# Minibinder mutations against an IS110-family transposase

The target was the Transposase IS116/IS110/IS902 C-terminal domain-containing protein from Bacillota.

Target sequence: MGKNKGYHQSETKAKQIYALAQEGIPTLSSSTPSTKMLVLEAVRVLSEIDRTLSMILSQMQELASSLKEYNVVRNMPGVGDTLAPRLIAEIGDLKRFYNKKALIAYTGIDSPPFESGQFVANKRRISKRGSSLLRKTGYEIMKCIKSAKPKDDPIFLYMLKKEAEGKPKKVAKIAALNKFLRIYYARVKEVYNT

Starting minibinder: MSVREKIQVLHAQLTFTFRILRSKPIKDLMKALAKRAIANGADEDELDYDFDNDPDDDAVAFFRRLFRKLLEIFFPFLA

Here is the predicted structure of the unmutated complex.
Amino acid sequence: MGKNKGYHQSETKAKQIYALAQEGIPTLSSSTPSTKMLVLEAVRVLSEIDRTLSMILSQMQELASSLKEYNVVRNMPGVGDTLAPRLIAEIGDLKRFYNKKALIAYTGIDSPPFESGQFVANKRRISKRGSSLLRKTGYEIMKCIKSAKPKDDPIFLYMLKKEAEGKPKKVAKIAALNKFLRIYYARVKEVYNT
Amino acid sequence: MSVREKIQVLHAQLTFTFRILRSKPIKDLMKALAKRAIANGADEDELDYDFDNDPDDDAVAFFRRLFRKLLEIFFPFLA
């Protein structure tokens, strides 16, 4: 699917509109604030933010592509070149996670306090900021999987199974993310064990 | 700096830029533009977006949909 191509075409059109706005602003500014003038300035601001995002993501992708795990990660469903650099950054060196369960606990998609009781002193410490970003990226991957509907994909099928059981769609996506992270851990660990 | 350290620096910059996109002035600007697009015939369902509960990536996707609609409405010769 060539949907990522649309971002570059939109960026190109934003530049064209910005150039036209610069040429037309002296004419429009003579006497009348107008809806078109406001729209042009707003598009200019938003286009600069979009250009910055695209530039940073491109640089991250170039660097991430040099890592041993890049190809395995980018080929996971819902990830691609767009989300792989972010996912790799947010998980970091896999060795910091003792096992699959440690990665899942770090992400915070299991609720260990309710399962362990109220006085368990050995609850694993989780960085709110780091794990929050990983949850956001992971949830985006699940939305991409749901939209793409990959045939015979075990993560997608598991998501559909949870929905068929009557789970809310968000809960089904969180369950699928758990399965995704277990597969991620196994595949990346295999890359570094060879 | 190692490759992973360079990626972490860029990821911090990315995170900051997403926070700017979600900032109140930028969200208000996008809401105002969406209202203008709808008033000029854009499909309200296509531009329906919950800025308060959506992740950063949804905000970027919404901006790009909005931008395309603004182009179609106000600059049709470029569409």

All structures and binding outcomes here were computed, not measured.

## Around target Leu46 and the edges of the site

The first trial combined Leu29Arg, Met30Glu and Phe63Tyr in the binder, and the variant was predicted to bind far worse than the start. All three original side chains had rested against target Leu46, with Leu29 also reaching target Ala42. Putting charges on this hydrophobic patch was a plausible cause, but the variant could not be placed reliably, and no single mutation could be blamed.

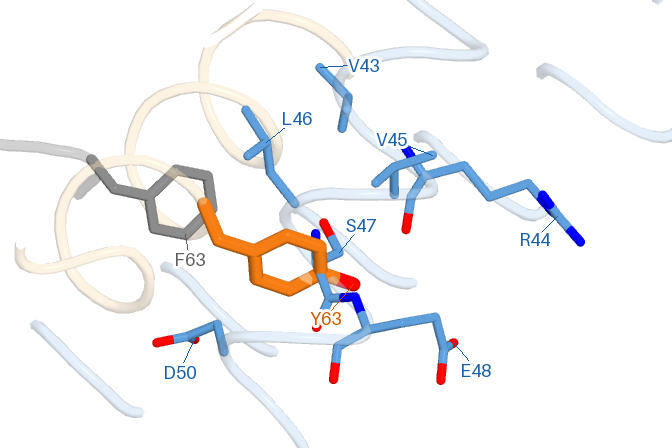
Phe63Tyr overlaid on the earlier pose near target Leu46, Ser47 and Asp50, with the old side chain gray, the new one orange and target residues blue. The close-ups each come from a single predicted structure, whose polar contacts are dashed; some don't hold up in repeat predictions, and the text doesn't count them.

Gln13Asn, Asp58Glu and Leu78Ile together left predicted binding about the same. Binder residue 13 still only grazed target Ile56, residue 58 lost its salt bridge to target Lys143, and residue 78 let go of target Lys13, Gln16, Ile17 and Leu20. Those contacts seemed dispensable, although a new salt bridge from binder Asp56 to target Arg86 may have compensated.

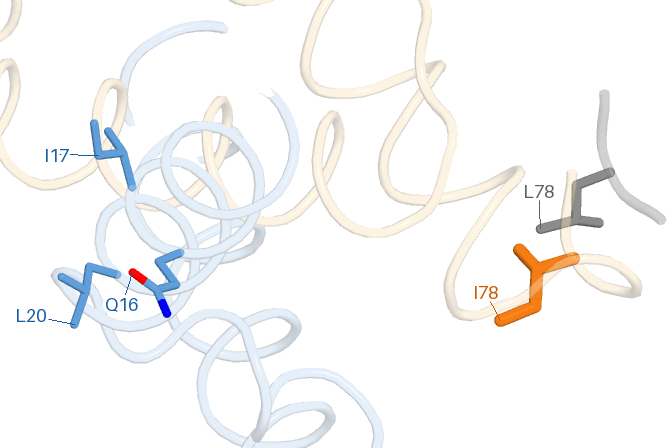
Leu78Ile beside target Gln16, Ile17 and Leu20.

With Arg4Gly, Phe18Glu and Phe67Ile, the design was predicted to bind about as well as the start. Glycine gave up all the contacts of binder Arg4, including a salt bridge to target Glu69 and a hydrogen bond to target Tyr192. Binder residue 18 traded packing against target Leu53 for a salt bridge to target Arg86, while residue 67 shifted from target Val43 to Leu46. Gains and losses may have cancelled.

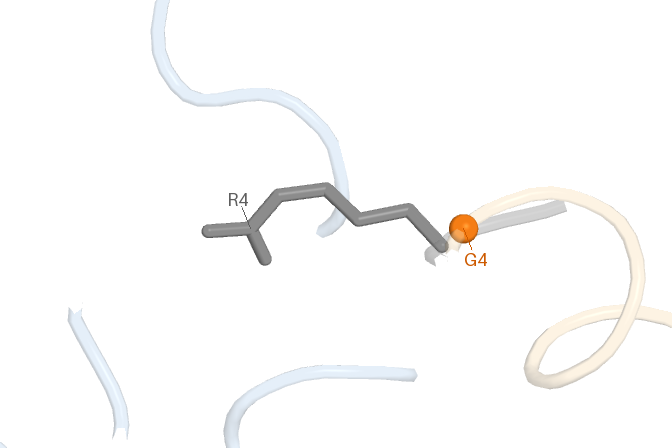
Arg4Gly, with the old binder overlaid on the new pose and no target residue near enough to draw.

## Helix 1 near target Leu133 and Ala89

Thr15Gln alone made no appreciable difference to predicted binding. Both side chains lay against target Leu133, so the longer amide apparently found nothing more to hold.

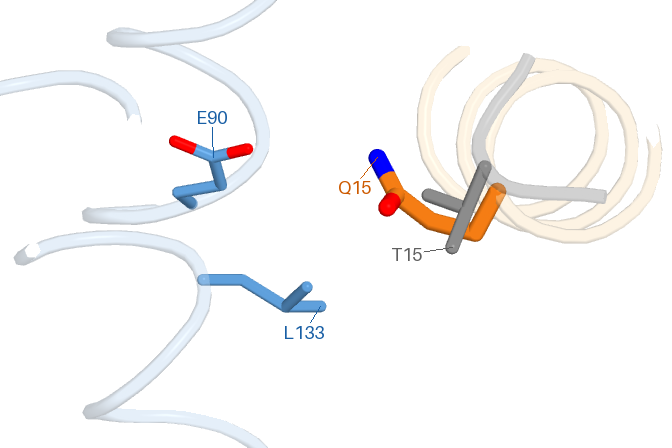
Thr15Gln with target Glu90 and Leu133.

Gln8Met was predicted to neither strengthen nor weaken binding. Binder Gln8 had hydrogen-bonded to the backbone of target Ala89, whereas methionine, which has no side-chain donor, made no lasting contact. That bond probably contributed little, and the start remained the running best.

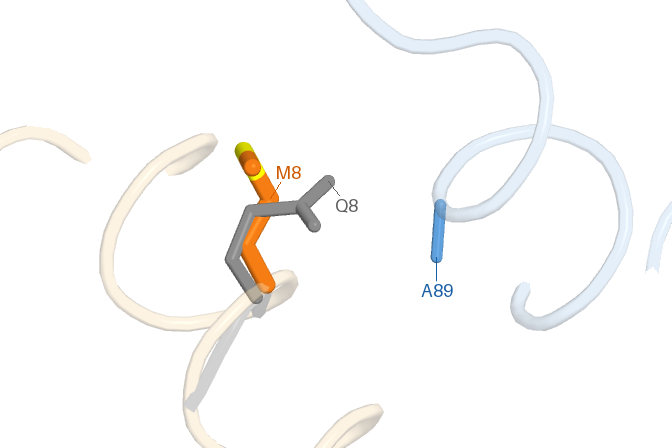
Gln8Met next to target Ala89.

## Helix 3 over target Asp50

Phe63Met was predicted to strengthen binding and became the running best. Methionine covered target Leu46 and Asp50 as the ring had. Elsewhere, binder Phe67 gained contact with target Leu46, and binder Asn40 hydrogen-bonded to the backbone of target Ser30. A flexible, still hydrophobic side chain may have let the surrounding helices settle more comfortably.

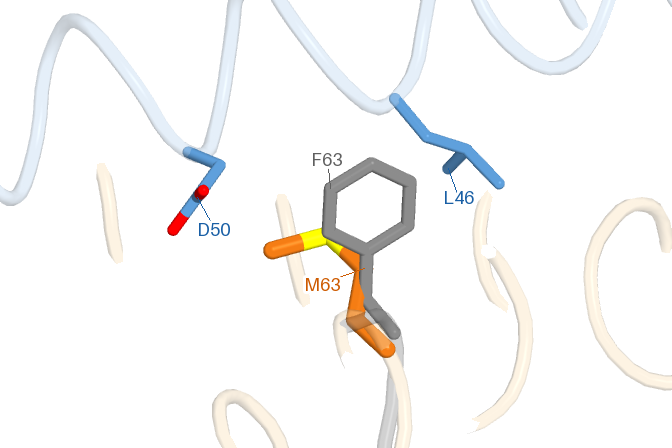
Phe63Met at target Leu46 and Asp50, with the old binder overlaid on the new pose.

Adding Phe16Ala, Met30Val and Val60Glu gave a variant predicted to bind far worse. Binder Ala16 touched target Tyr7 and Val30 kept target Leu46, but Glu60 brought a negative charge close to target Asp50. Binder Met63 also lost its contact with that aspartate, and binder Asp57 lost its salt bridge to target Arg86. Repulsion between the carboxylates was the likeliest explanation, though Val60Glu was never tried alone.

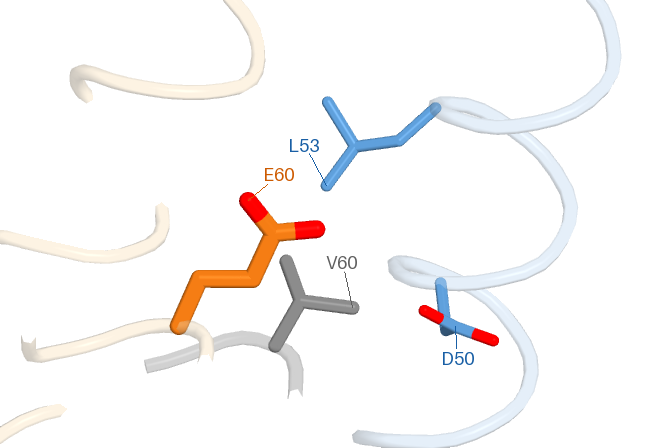
Val60Glu beside target Asp50 and Leu53.

## The target surface from Leu133 to Lys143

Thr15Gln, now on the Met63 background, was predicted to leave binding essentially unchanged. Glutamine simply took over threonine's contact with target Leu133, and the variant was set aside.

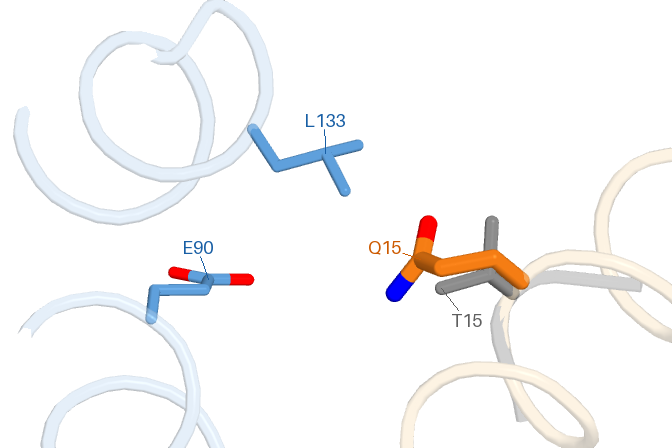
Thr15Gln near target Glu90 and Leu133.

Pairing Thr15Gln with Pro55Asn produced a design predicted to bind better, and both mutations were carried forward. Since Thr15Gln alone had been neutral on this background, Pro55Asn made the difference, at least alongside Gln15. The binder's loop proline had pressed against target Glu140, whereas asparagine only brushed Glu140 and Lys143. Farther away, binder Leu33 gained target Val39 and binder Phe67 gained target Val43. Removing proline's backbone constraint may have improved the fit of the helices.

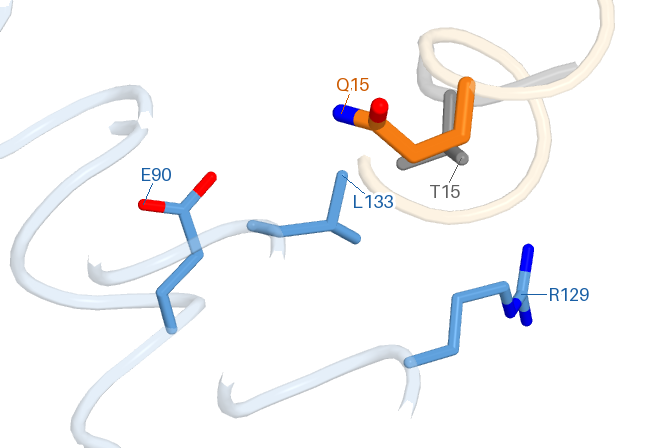
Thr15Gln among target Glu90, Arg129 and Leu133.

## Helix 1 along target Met60 and Leu63

Arg4Gln with Ile7Phe was predicted to weaken binding and was dropped. Binder Gln4 lost arginine's links to target Glu69 and Tyr192. Binder Phe7 reached target Met60, Pro85 and Ile88 but left Leu63, while binder Val3 and Lys6 lost target Leu67 and Leu63, respectively. Because an earlier combination had tolerated losing Arg4, the bulky ring was the stronger suspect, perhaps displacing this end of the helix.

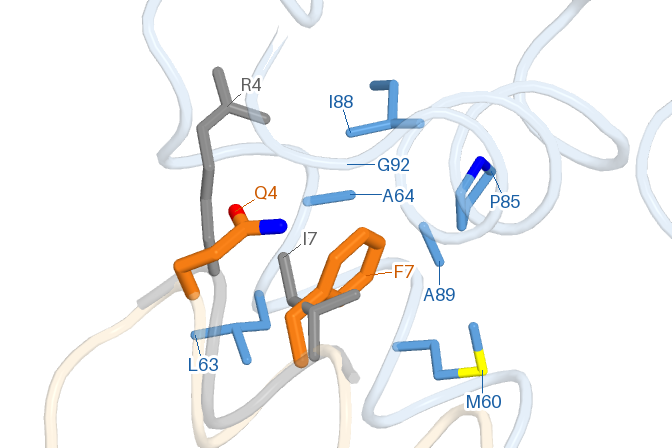
Ile7Phe and Arg4Gln, with target residues including Met60, Leu63, Ala64, Ile88 and Ala89.

Leu10Phe, Ala12Lys and Phe67Ile were together predicted to strengthen binding, and all three entered the running best. Binder Phe10 kept leucine's contacts with target Ile56, Gln59 and Met60 and added Leu63. Binder Lys12, like alanine, had no steady partner, and Ile67 kept target Leu46 while giving up Val43 and Ser47. Wider hydrophobic coverage by the ring was one possible reason, but the trial did not separate the mutations.

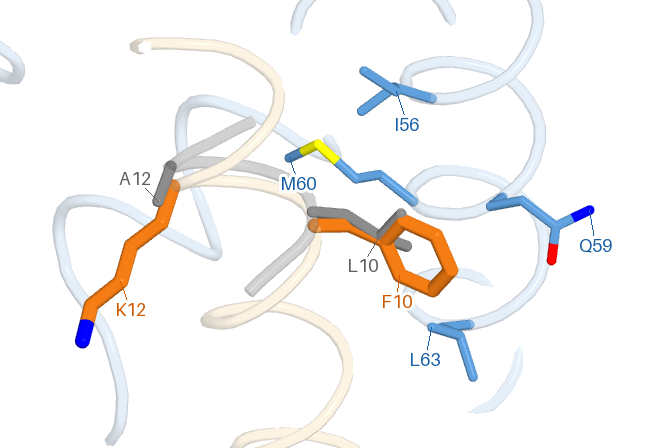
Leu10Phe and Ala12Lys, with target Ile56, Gln59, Met60 and Leu63.

His11Lys plus Phe74Tyr was predicted to bind on a par with the running best. Binder Lys11 kept target Ala89 but lost histidine's packing against Met60 and its hydrogen bond to Glu90, and it formed no salt bridge despite its charge. Binder Tyr74 sat on target Ser30 and Val39 as phenylalanine had. The contacts did not explain why the losses cost so little.

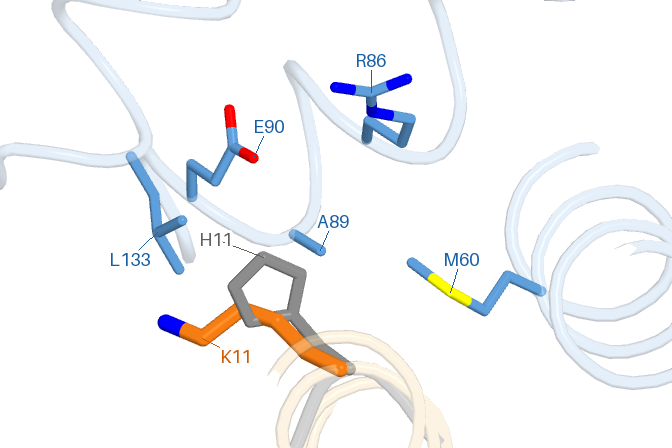
His11Lys among target Met60, Arg86, Ala89 and Glu90.

## Along the target helix from Lys36 to Leu63

Leu33Ala and Ile67Arg had little net effect on predicted binding. Binder Ala33 largely withdrew from target Ala42, and Arg67 exchanged target Leu46 for a hydrogen bond to Ser47. Binder Ala32 and Arg36 picked up target Leu38 and Thr35, respectively. A charge beside this hydrophobic patch may have been tolerable because it found a polar partner.

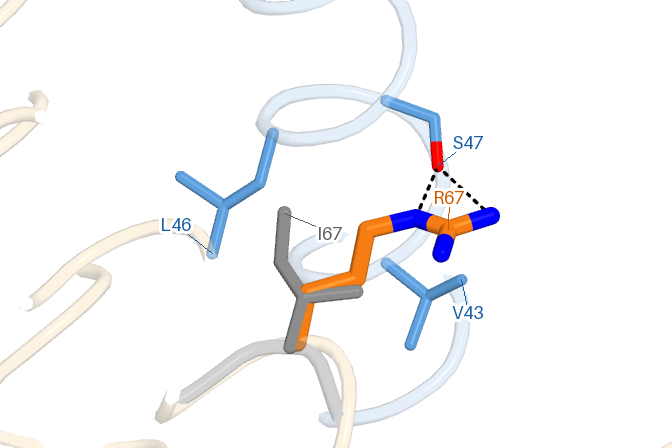
Ile67Arg near target Val43, Leu46 and Ser47.

The variant carrying Leu29Phe and Phe75Asp was predicted to bind no better or worse. Binder Phe29 added target Ala21 and Leu46 to its contacts with Ala42 and Val45, while binder Asp75 kept target Leu40 but lost Lys36. Extra packing at one position may have offset a loss at the other.

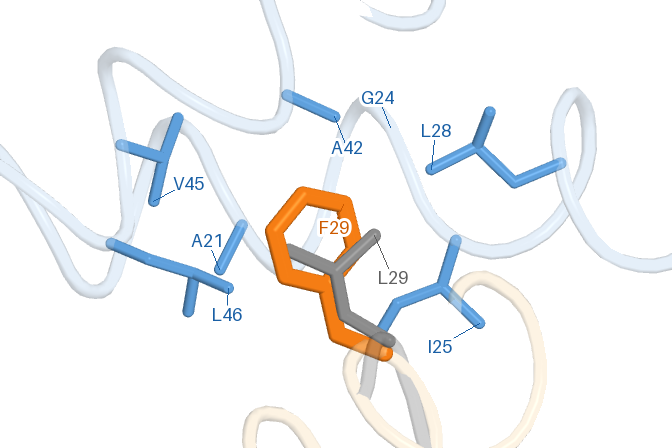
Leu29Phe near target Ala21, Ala42, Val45 and Leu46, with the old binder overlaid on the new pose.

After Thr17Val and Leu33Trp, predicted binding stayed level. Lacking a hydroxyl, binder Val17 lost the hydrogen bond to target Tyr7 and retained only Leu53. Binder Trp33 spread over target Leu38, Val39 and Ala42, but binder Leu29 and Leu70 lost their contacts there. The large ring seemed to take over its neighbours' share of the surface.

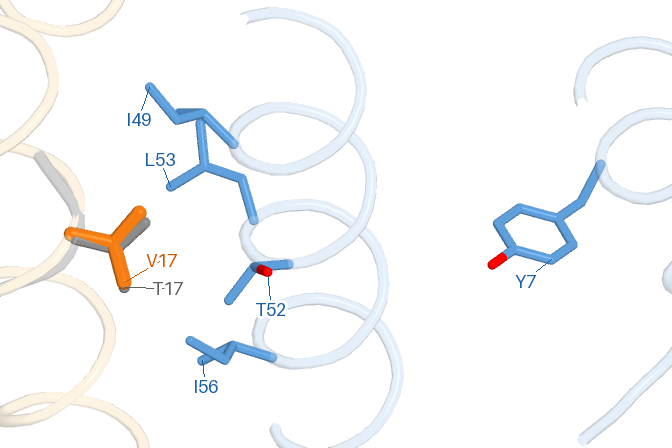
Thr17Val with target Tyr7, Thr52 and Leu53.

Phe10Leu, Arg36Ile and Phe75Pro were predicted to leave binding much as it was. Binder Leu10 lost target Leu63, Ile36 settled against target Val39, and Pro75 replaced side-chain packing with a backbone hydrogen bond to target Lys36. Either the ring at position 10 mattered little or the other changes made up for it.

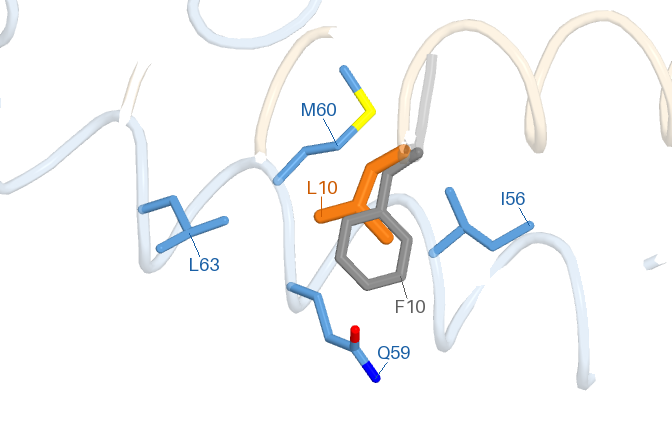
Phe10Leu against target Ile56, Gln59, Met60 and Leu63.

## The whole interface

The best design overall carried Leu10Phe, Ala12Lys, Thr15Gln, Pro55Asn, Phe63Met and Phe67Ile, and was predicted to bind far better than the start, with a confidently modelled interface.

Its sequence: MSVREKIQVFHKQLQFTFRILRSKPIKDLMKALAKRAIANGADEDELDYDFDNDNDDDAVAFMRRLIRKLLEIFFPFLA

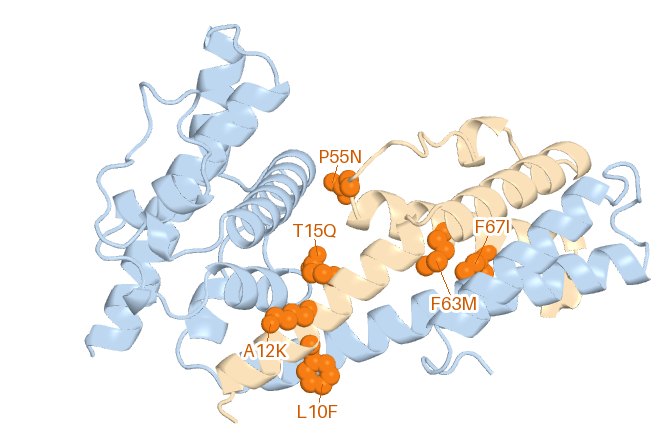
The final complex, with the target pale blue, the binder pale orange and side chains that differ from the start as orange spheres.

The predictions favored hydrophobic coverage of the long target helix. Binder Ile7, Phe10, Leu14 and Phe18 covered the stretch from target Leu53 to Ala64, while binder Leu29, Met30, Leu33, Met63 and Ile67 gathered around target Ala42 and Leu46. The best-supported preferences were flexible methionine over phenylalanine at binder position 63 and, with Gln15 present, asparagine over proline at 55. Binder Arg4, Asp57, Asp58 and Arg64 supplied salt bridges, though several could be lost in combination without a predicted penalty.

The predictions argued against charging binder positions 29 and 30, placing an acid at 60 beside target Asp50, and enlarging Ile7 to a ring while removing Arg4. Each of those warnings came from mutations made in combination.